The binder covers a patch of a thioredoxin domain-containing protein from a Flammeovirgaceae bacterium. This surface consists mostly of loops, with aromatic and aliphatic side chains bordered by positively charged ones.

Target: MKLLYLLLTCYMLSFTVHAQLGENTQAPNFDLMSYDRLRVQLETSQSKVTIVNFWASWCGPCIKSLDHTIIPLYNKYDRTKVNVIGISNDIKEEKWRAAIERYKIPWVNVWDEDRKLVRAYQVPAIPTYFLVNQKGIIIASNVYANQLKSAVKKALKN

Starting binder, a 65-residue miniprotein: EEYPPEGLRILYSSVMPDPGDMSDEDLEDFTAYVEVVIEESPPETGAEIERQLEEYRRAHRRAKQ

Folding the sequences together gives this model.
């Protein structure tokens, strides 16, 4: 009667729920040296929303979004509401460091030297953004630059 | 539609600037990045990414003339 039907139903619901709830998963953590030469991990508990920003120094659209969108958001809200963590895909450390200095990036930034974070977050392209809540749960994934401001406002209302 | 796997989105993406808008230095840094992606990709995917990189570099040369 029902066991096979129930198993197939549970399998399909689990697959569907997992695909839809990919945005309700634990954000992959890390333990890396920051630009400031501090050992850091993904810290989300002090801010209602943390923006995880995948970027690179050679990425023109990344730099444009930095200036037009992310820095304004970072300045608009205090750190209890919005924080930002940069994860660089640069191949050369000096290009990463030079870009932080050149554009005066004020938030914690790490270098994904071995590309483990790009793979763990399944980043399809840069720039891309993840919104992470205080509990470390991804609440918006693969957000594009033109959607970031509205996604942050939505996350702050929850 | 034959849209390449996620690793190729960088080369197909409208978020990348037109080839003529990229400086020579940024193009070399982008090339180095793409070469790492090629190395990490399955052979057939890597070959397609390499072909697209070559097309992008040719377009860059044309735009700079």
């Amino acid at each position: 009667m029902k066991l096979l039907y129930l198993l197939l139903t549970c399998y399909m619901l689990s697959f569907t729920v997992h695909a839809q709830l990919g945005e309700n998963t634990q954000a992959p953590n890390f333990d890396l040296m920051s630009y400031d030469r501090l050992r850091v991990q993904l810290e989300t508990s002090q801010s209602k929303v943390t923006i995880v920003n995948f970027w690179a120094s050679w990425c023109g659209p990344c730099i444009k979004s930095l200036d037009h969108t992310i820095i304004p958001l970072y300045n608009k809200y205090d750190r209890t509401k919005v924080n930002v963590i940069g994860i660089s895909n640069d191949i050369k450390e000096e290009k990463w460091r030079a870009a932080i200095e050149r554009y005066k990036i004020p938030w914690v930034n790490v270098w994904d030297e071995d590309r483990k974070l790009v793979r763990a977050y399944q980043v399809p392209a840069i720039p891309t953004y993840f919104l992470v809540n205080q509990k470390g749960i991804i609440i918006a994934s693969n957000v594009y630059a033109n959607q970031l401001k509205s996604a942050v406002k939505k996350a702050l209302k929850n | 539609e034959e849209y390449p796997p996620e690793g190729l989105r960088i080369l197909y993406s409208s978020v990348m600037p037109d080839p003529g808008d990229m400086s020579d230095e940024d193009l070399e840094d982008f090339t180095a990045y793409v070469e790492v992606v090629i190395e990490e990709s399955p052979p057939e995917t890597g070959a397609e990414i390499e072909r697209q990189l070559e097309e992008y570099r040719r377009a860059h040369r044309r735009a700079k003339q």

All structures and effects on binding here are a prediction model's plausible estimates, and none has been measured.

The binder's first helix runs across target W58 and I91, with acidic residues facing target K95, R115 and R119, while a binder loop reaches target P61. Every replacement is made in the binder. Each mutant is built on and compared with the working design, meaning the best so far, which changes only when a mutant improves on it.

## Mutant 1: position 36

Upon replacement of V with R at position 36, the complex is predicted to form less readily. Valine rests against target I91 and R115, whereas the mutant cannot be placed reliably. Arginine may suffer from bringing a positive charge beside target R115.

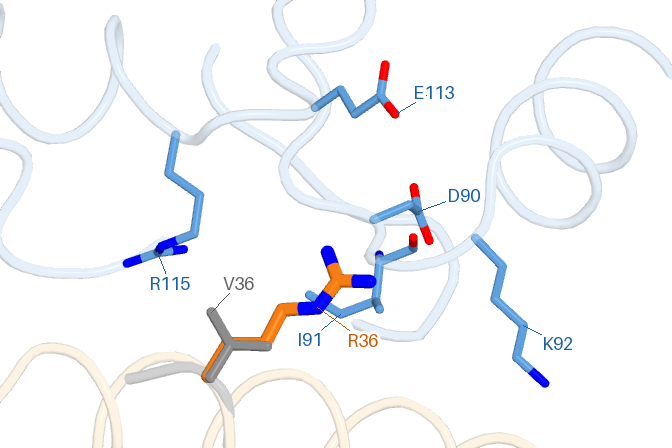
V to R at position 36, overlaid on the earlier pose near target I91 and R115, with the old side chain gray, the new one orange and target residues blue. Here and below, any dashes link polar atoms that lie close in one sampled model; only those that persist from model to model count as bonds in the text.

## Mutant 2: position 40

Should the binder carry E to Y at position 40, its predicted affinity will fall sharply. Glutamate forms salt bridges with target R115 and R119. Tyrosine has no charge to offer them, which probably explains why no dependable binding arrangement emerges.

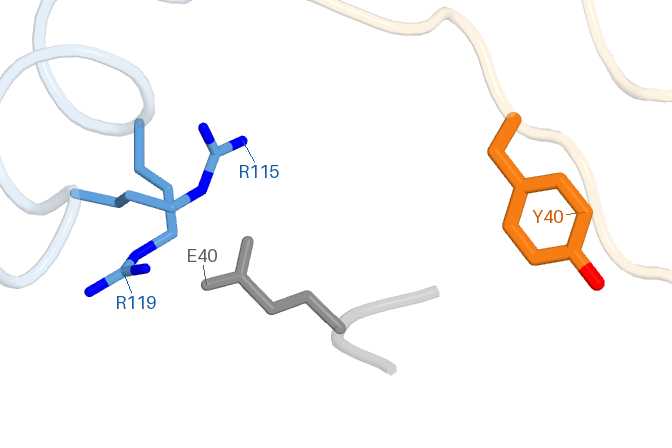
E to Y at position 40, overlaid on the earlier pose beside target R115 and R119.

## Mutant 3: positions 17 and 33

From what the model says, P to E at position 17 with Y to N at position 33 likely diminishes binding greatly. The proline lies against target P61, and the tyrosine against target W58, N89 and I91. Both replacements reduce nonpolar surface, and the pose becomes uncertain, but their effects cannot be separated.

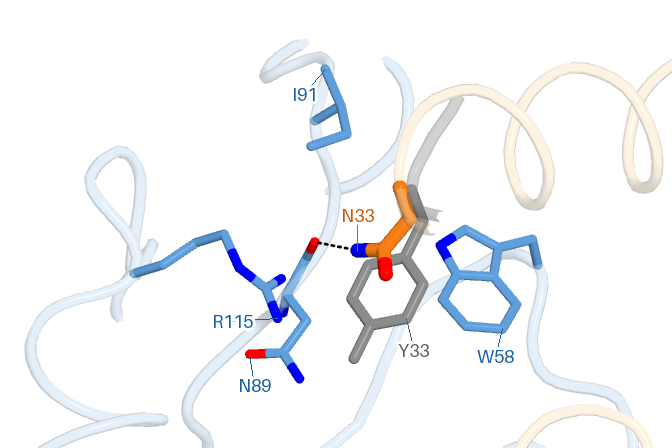
Y to N at position 33, with target W58, N89, I91 and R115.

## Mutant 4: position 33

The predicted consequence of Y to L at position 33 is much weaker binding, with no trustworthy pose. Leucine is hydrophobic, but presumably lacks the reach and flat face with which tyrosine spans target W58, N89 and I91.

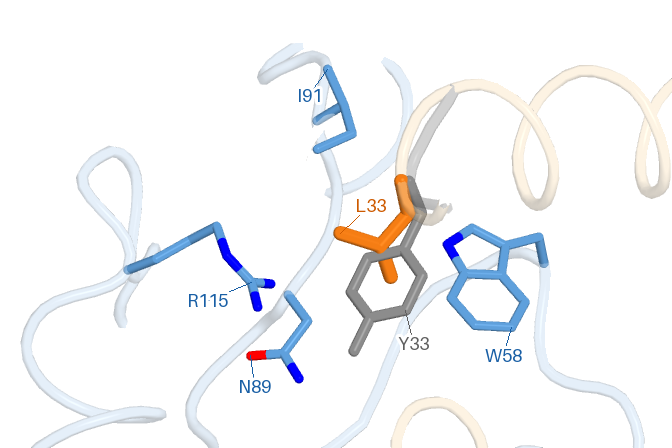
Y to L at position 33, overlaid on the earlier pose among target W58, N89 and I91.

## Mutant 5: position 32

With A to V at position 32, the modelled complex forms far less readily. Alanine only grazes target I91, and the mutant has no reliable placement. So light a contact explains little, although valine's branched side chain is generally less comfortable in a helix.

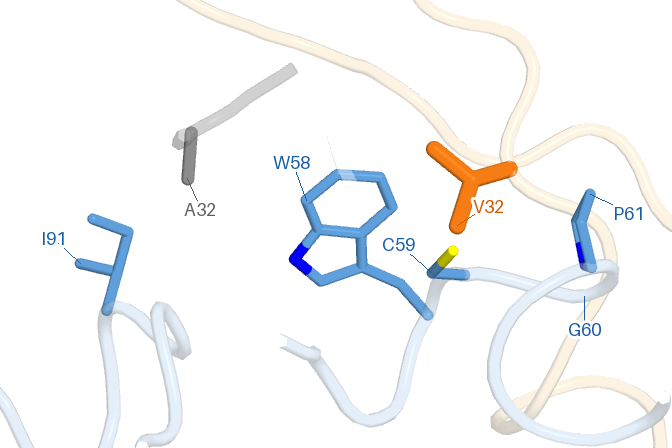
A to V at position 32, overlaid on the earlier pose with target W58, P61 and I91.

## Mutant 6: position 32

If the binder carries A to W at position 32, its affinity is expected to drop steeply. Again the model cannot settle on a pose. Adding hydrophobic bulk near target I91 appears unhelpful, perhaps because a rigid ring is hard to accommodate there.

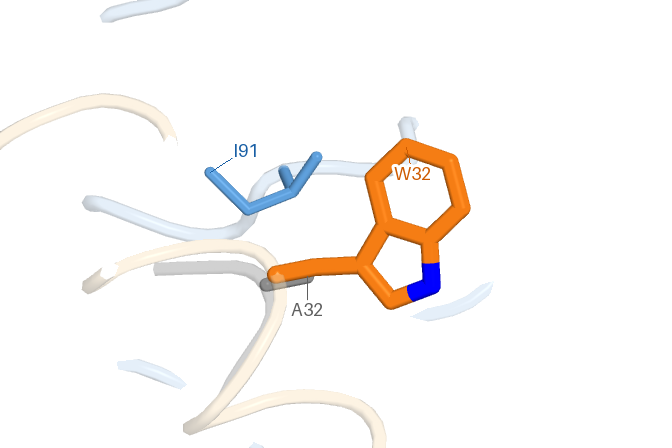
A to W at position 32, beside target I91.

## Mutant 7: position 22

According to the model, M to Y at position 22 likely diminishes binding. This loop methionine brushes target W58. Tyrosine brushes target W58 and G60, and the binder shifts, but these faint contacts do not account for the loss.

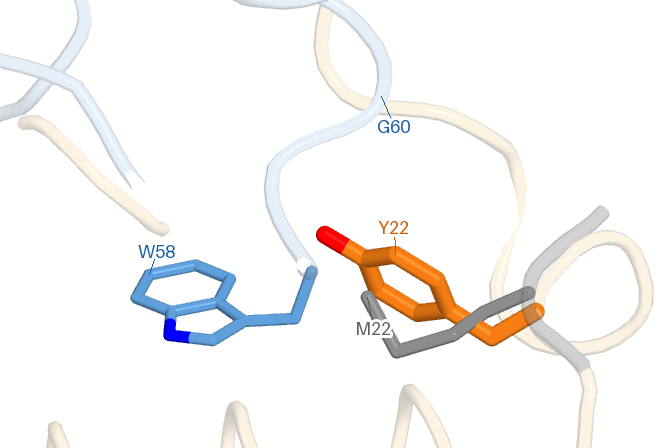
M to Y at position 22, near target W58 and G60.

## Mutant 8: position 29

The computed consequence of D to E at position 29 is greatly weakened binding. Aspartate sits against target W58 and K95 and forms a salt bridge with the lysine. Glutamate retains the charge yet leaves the pose unresolved, suggesting that side-chain length matters here.

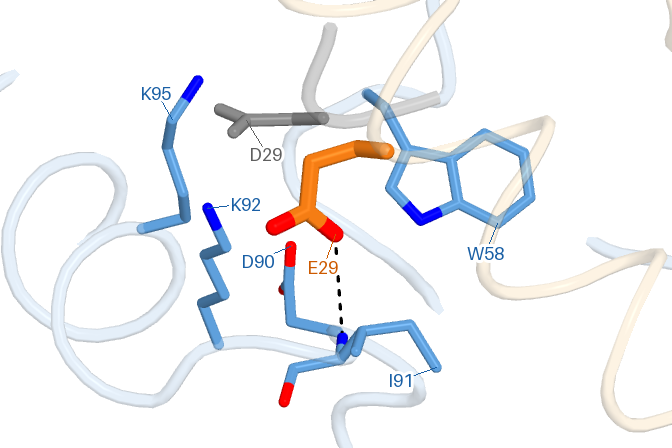
D to E at position 29, with target W58, I91 and K95.

## Mutant 9: position 15

Upon replacement of V with H at position 15, the complex is predicted to form more readily. This loop valine lightly touches target P61, I126 and P127, while histidine keeps only the touch on P61. The binder also shifts, and the local contacts do not explain the gain. H15 enters the working design.

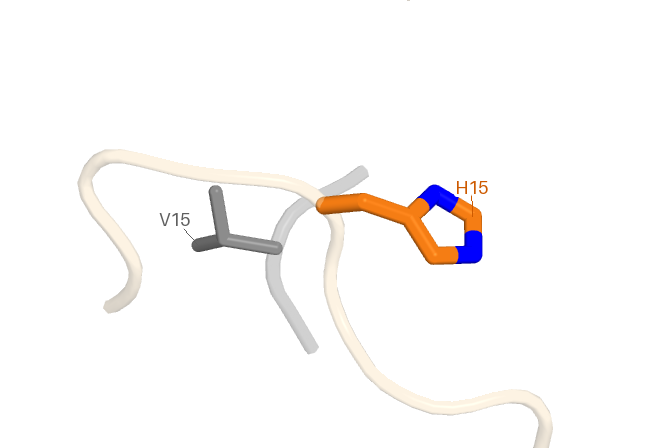
V to H at position 15, with the earlier binder overlaid on the new pose and no target residue close enough to draw.

## Mutant 10: position 25

Should the binder carry E to Q at position 25, its predicted affinity will hold about steady. A salt bridge with target K95 gives way to a slight contact. That bridge seems dispensable, possibly because binder D29 also pairs with the lysine. The working design keeps E25.

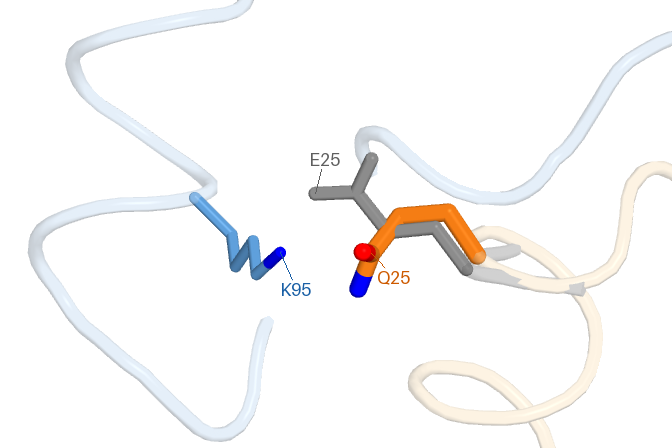
E to Q at position 25, beside target K95.

## Mutant 11: positions 26 and 33

The model suggests that D to A at position 26 with Y to A at position 33 diminishes binding severely. Both original side chains lie against target W58, and the mutant has no convincing pose. Shortening them probably uncovers that ring, though neither replacement can be blamed individually.

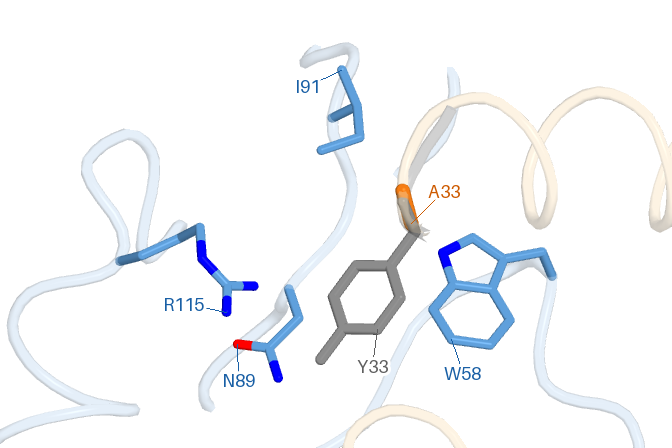
Y to A at position 33, with target W58, N89, I91 and R115.

## Mutant 12: position 32

The expected consequence of A to E at position 32 is roughly preserved binding. In the working design, alanine now rests on target I91. Glutamate instead forms a salt bridge with target K92 as the binder shifts, perhaps trading one benefit for another. Size alone therefore seems not to explain the valine and tryptophan results, although those mutants lacked H15. A32 stays.

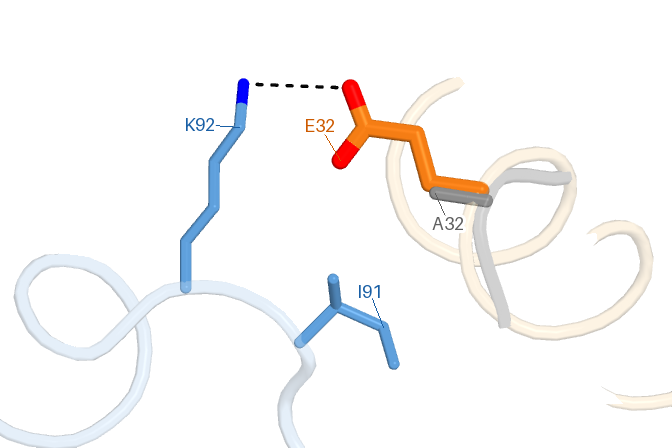
A to E at position 32, near target I91 and K92.

## Mutant 13: position 40

With E to P at position 40, the complex is predicted to form far less readily, and its arrangement is uncertain. Like tyrosine, proline cannot maintain the salt bridges to target R115 and R119. It may also distort the end of the helix.

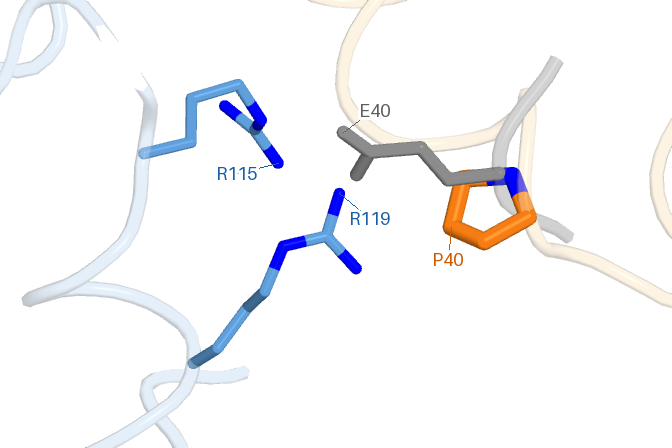
E to P at position 40, overlaid on the earlier pose beside target R115 and R119.

## Mutant 14: position 26

If the binder carries D to N at position 26, its computed affinity will fall. Asparagine lies against target W58 just as aspartate does, but the pose shifts. Their shapes are similar, so charge may matter, although the contacts do not show how.

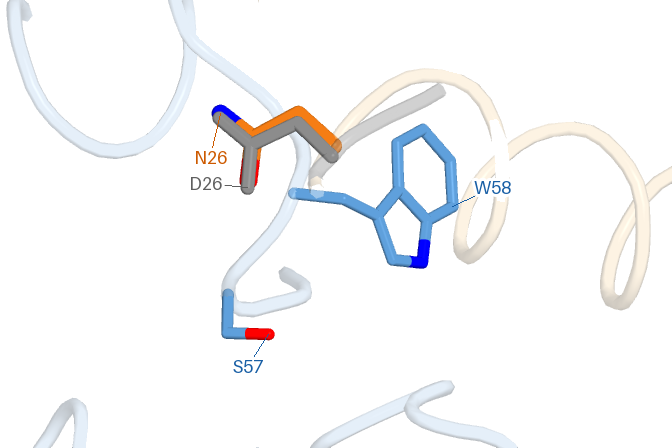
D to N at position 26, near target S57 and W58.

## Mutant 15: positions 3 and 25

From what the model says, Y to H at position 3 with E to D at position 25 likely diminishes binding greatly. Neither residue at position 3 contacts the target consistently. The shorter aspartate loses the salt bridge to target K95, and the binder moves. Glutamine lost that bridge without penalty, so its absence is an insufficient explanation, and either replacement could be responsible.

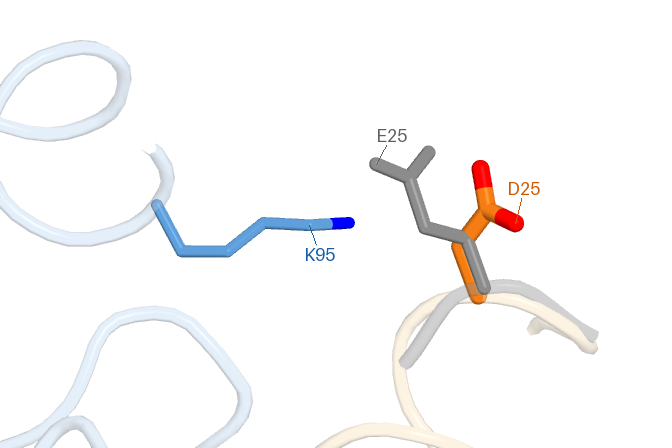
E to D at position 25, beside target K95.

## Mutant 16: positions 3 and 41

The predicted consequence of Y to L at position 3 with S to Y at position 41 is strengthened binding. Position 3 still makes no lasting contact, while the new tyrosine grazes target P124, which serine did not reach. Binder V37 takes over from V36 against target R115, and binder Y12 loses contact with target C59. The gain cannot be assigned to either replacement, and both join the working design.

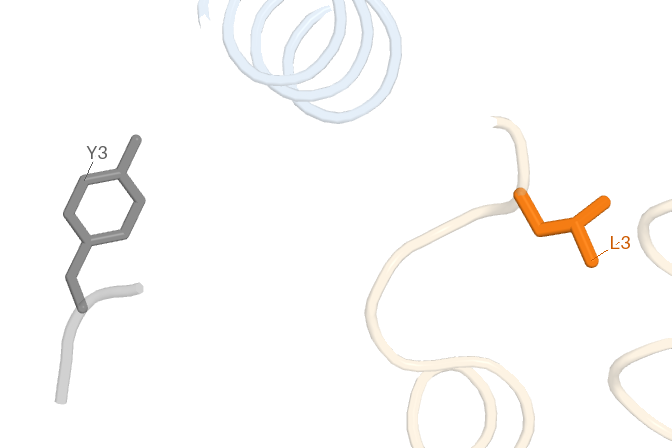
Y to L at position 3, with the earlier binder overlaid on the new pose and no target residue close enough to draw.

## Mutant 17: position 33

Upon replacement of Y with I at position 33, the modelled complex forms far less readily. Tyrosine here covers target W58 and I91, and isoleucine, like leucine, yields no dependable pose. This supports the inference that the site needs a broad ring.

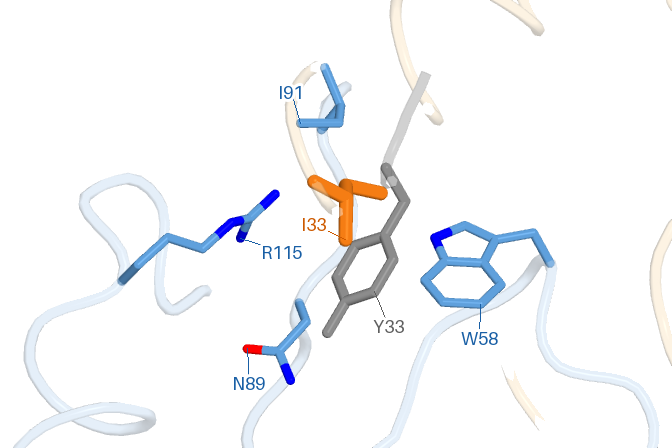
Y to I at position 33, with target W58, N89, I91 and R115.

## Mutant 18: position 13

Should the binder carry S to D at position 13, its affinity is expected to fall. Serine lies against target A125 and hydrogen-bonds to the backbone of target P127, while its own backbone pairs with target I126. Aspartate gives these up for contact with target Y144. Binder Y12 gains a hydrogen bond to the target W58 backbone and contact with target C59, apparently without compensating. A small, neutral side chain probably fits better against the target's backbone.

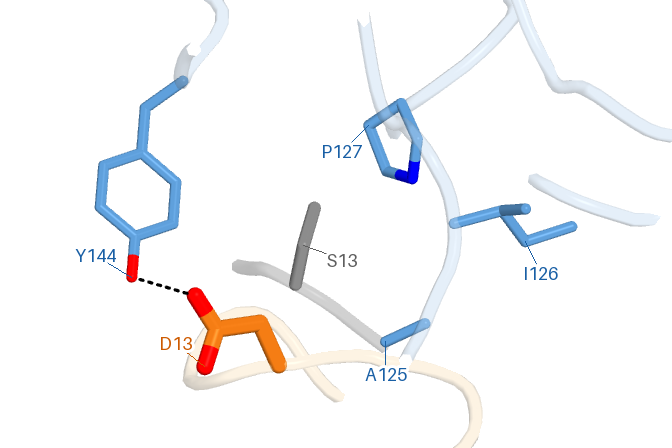
S to D at position 13, with target A125, I126, P127 and Y144.

## Mutant 19: position 12

According to the model, Y to W at position 12 likely enhances binding. Tyrosine lies against target W58 and P61. Tryptophan keeps these contacts and also reaches target C59, so its larger ring plausibly covers this nonpolar loop more fully. W12 is carried forward.

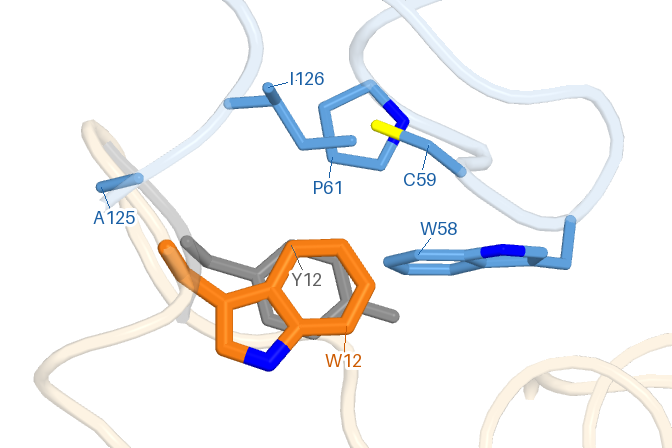
Y to W at position 12, with target W58, C59, P61, A125 and I126.

## What the target wants

The best design combines Y to L at position 3, Y to W at position 12, V to H at position 15 and S to Y at position 41. It has a confidently modelled interface and is predicted to bind far better than the starting binder.

Final binder: EELPPEGLRILWSSHMPDPGDMSDEDLEDFTAYVEVVIEEYPPETGAEIERQLEEYRRAHRRAKQ

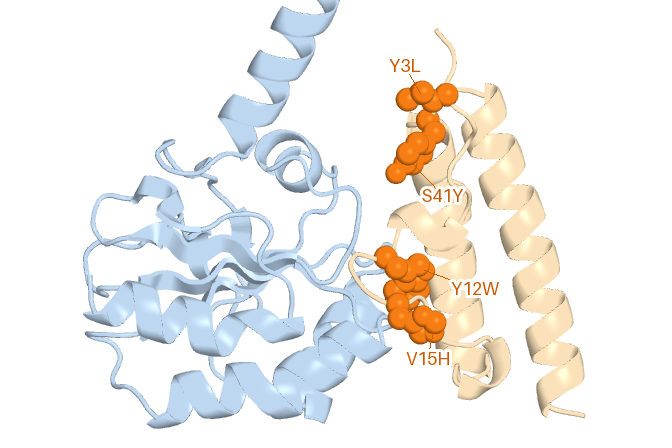
The whole final complex, with the target pale blue, the binder pale orange and side chains that differ from the start as orange spheres.

The predictions favor aromatic cover around target W58. Binder W12 extends across target C59 and P61, and binder Y33 links W58 to target I91, with binder D26, D29 and F30 also lying against W58. Nearby, they favor serine at position 13, where the binder's loop, through L11 and S13, pairs its backbone with target I126.

Along the helix, they favor aspartate at positions 26 and 29, the latter facing target K95, valine at position 36 against target I91, and glutamate at position 40 for target R115. Position 25 tolerates glutamine and position 32 glutamate. Histidine at position 15 and the pairing of L3 with Y41 are favored for less evident reasons.

The predictions disfavor aliphatic substitutes for binder Y33, larger hydrophobic residues at position 32, tyrosine at position 22, aspartate at position 13, arginine at position 36 and loss of the acid at position 40. Even conservative replacements at positions 26 and 29 are expected to weaken binding.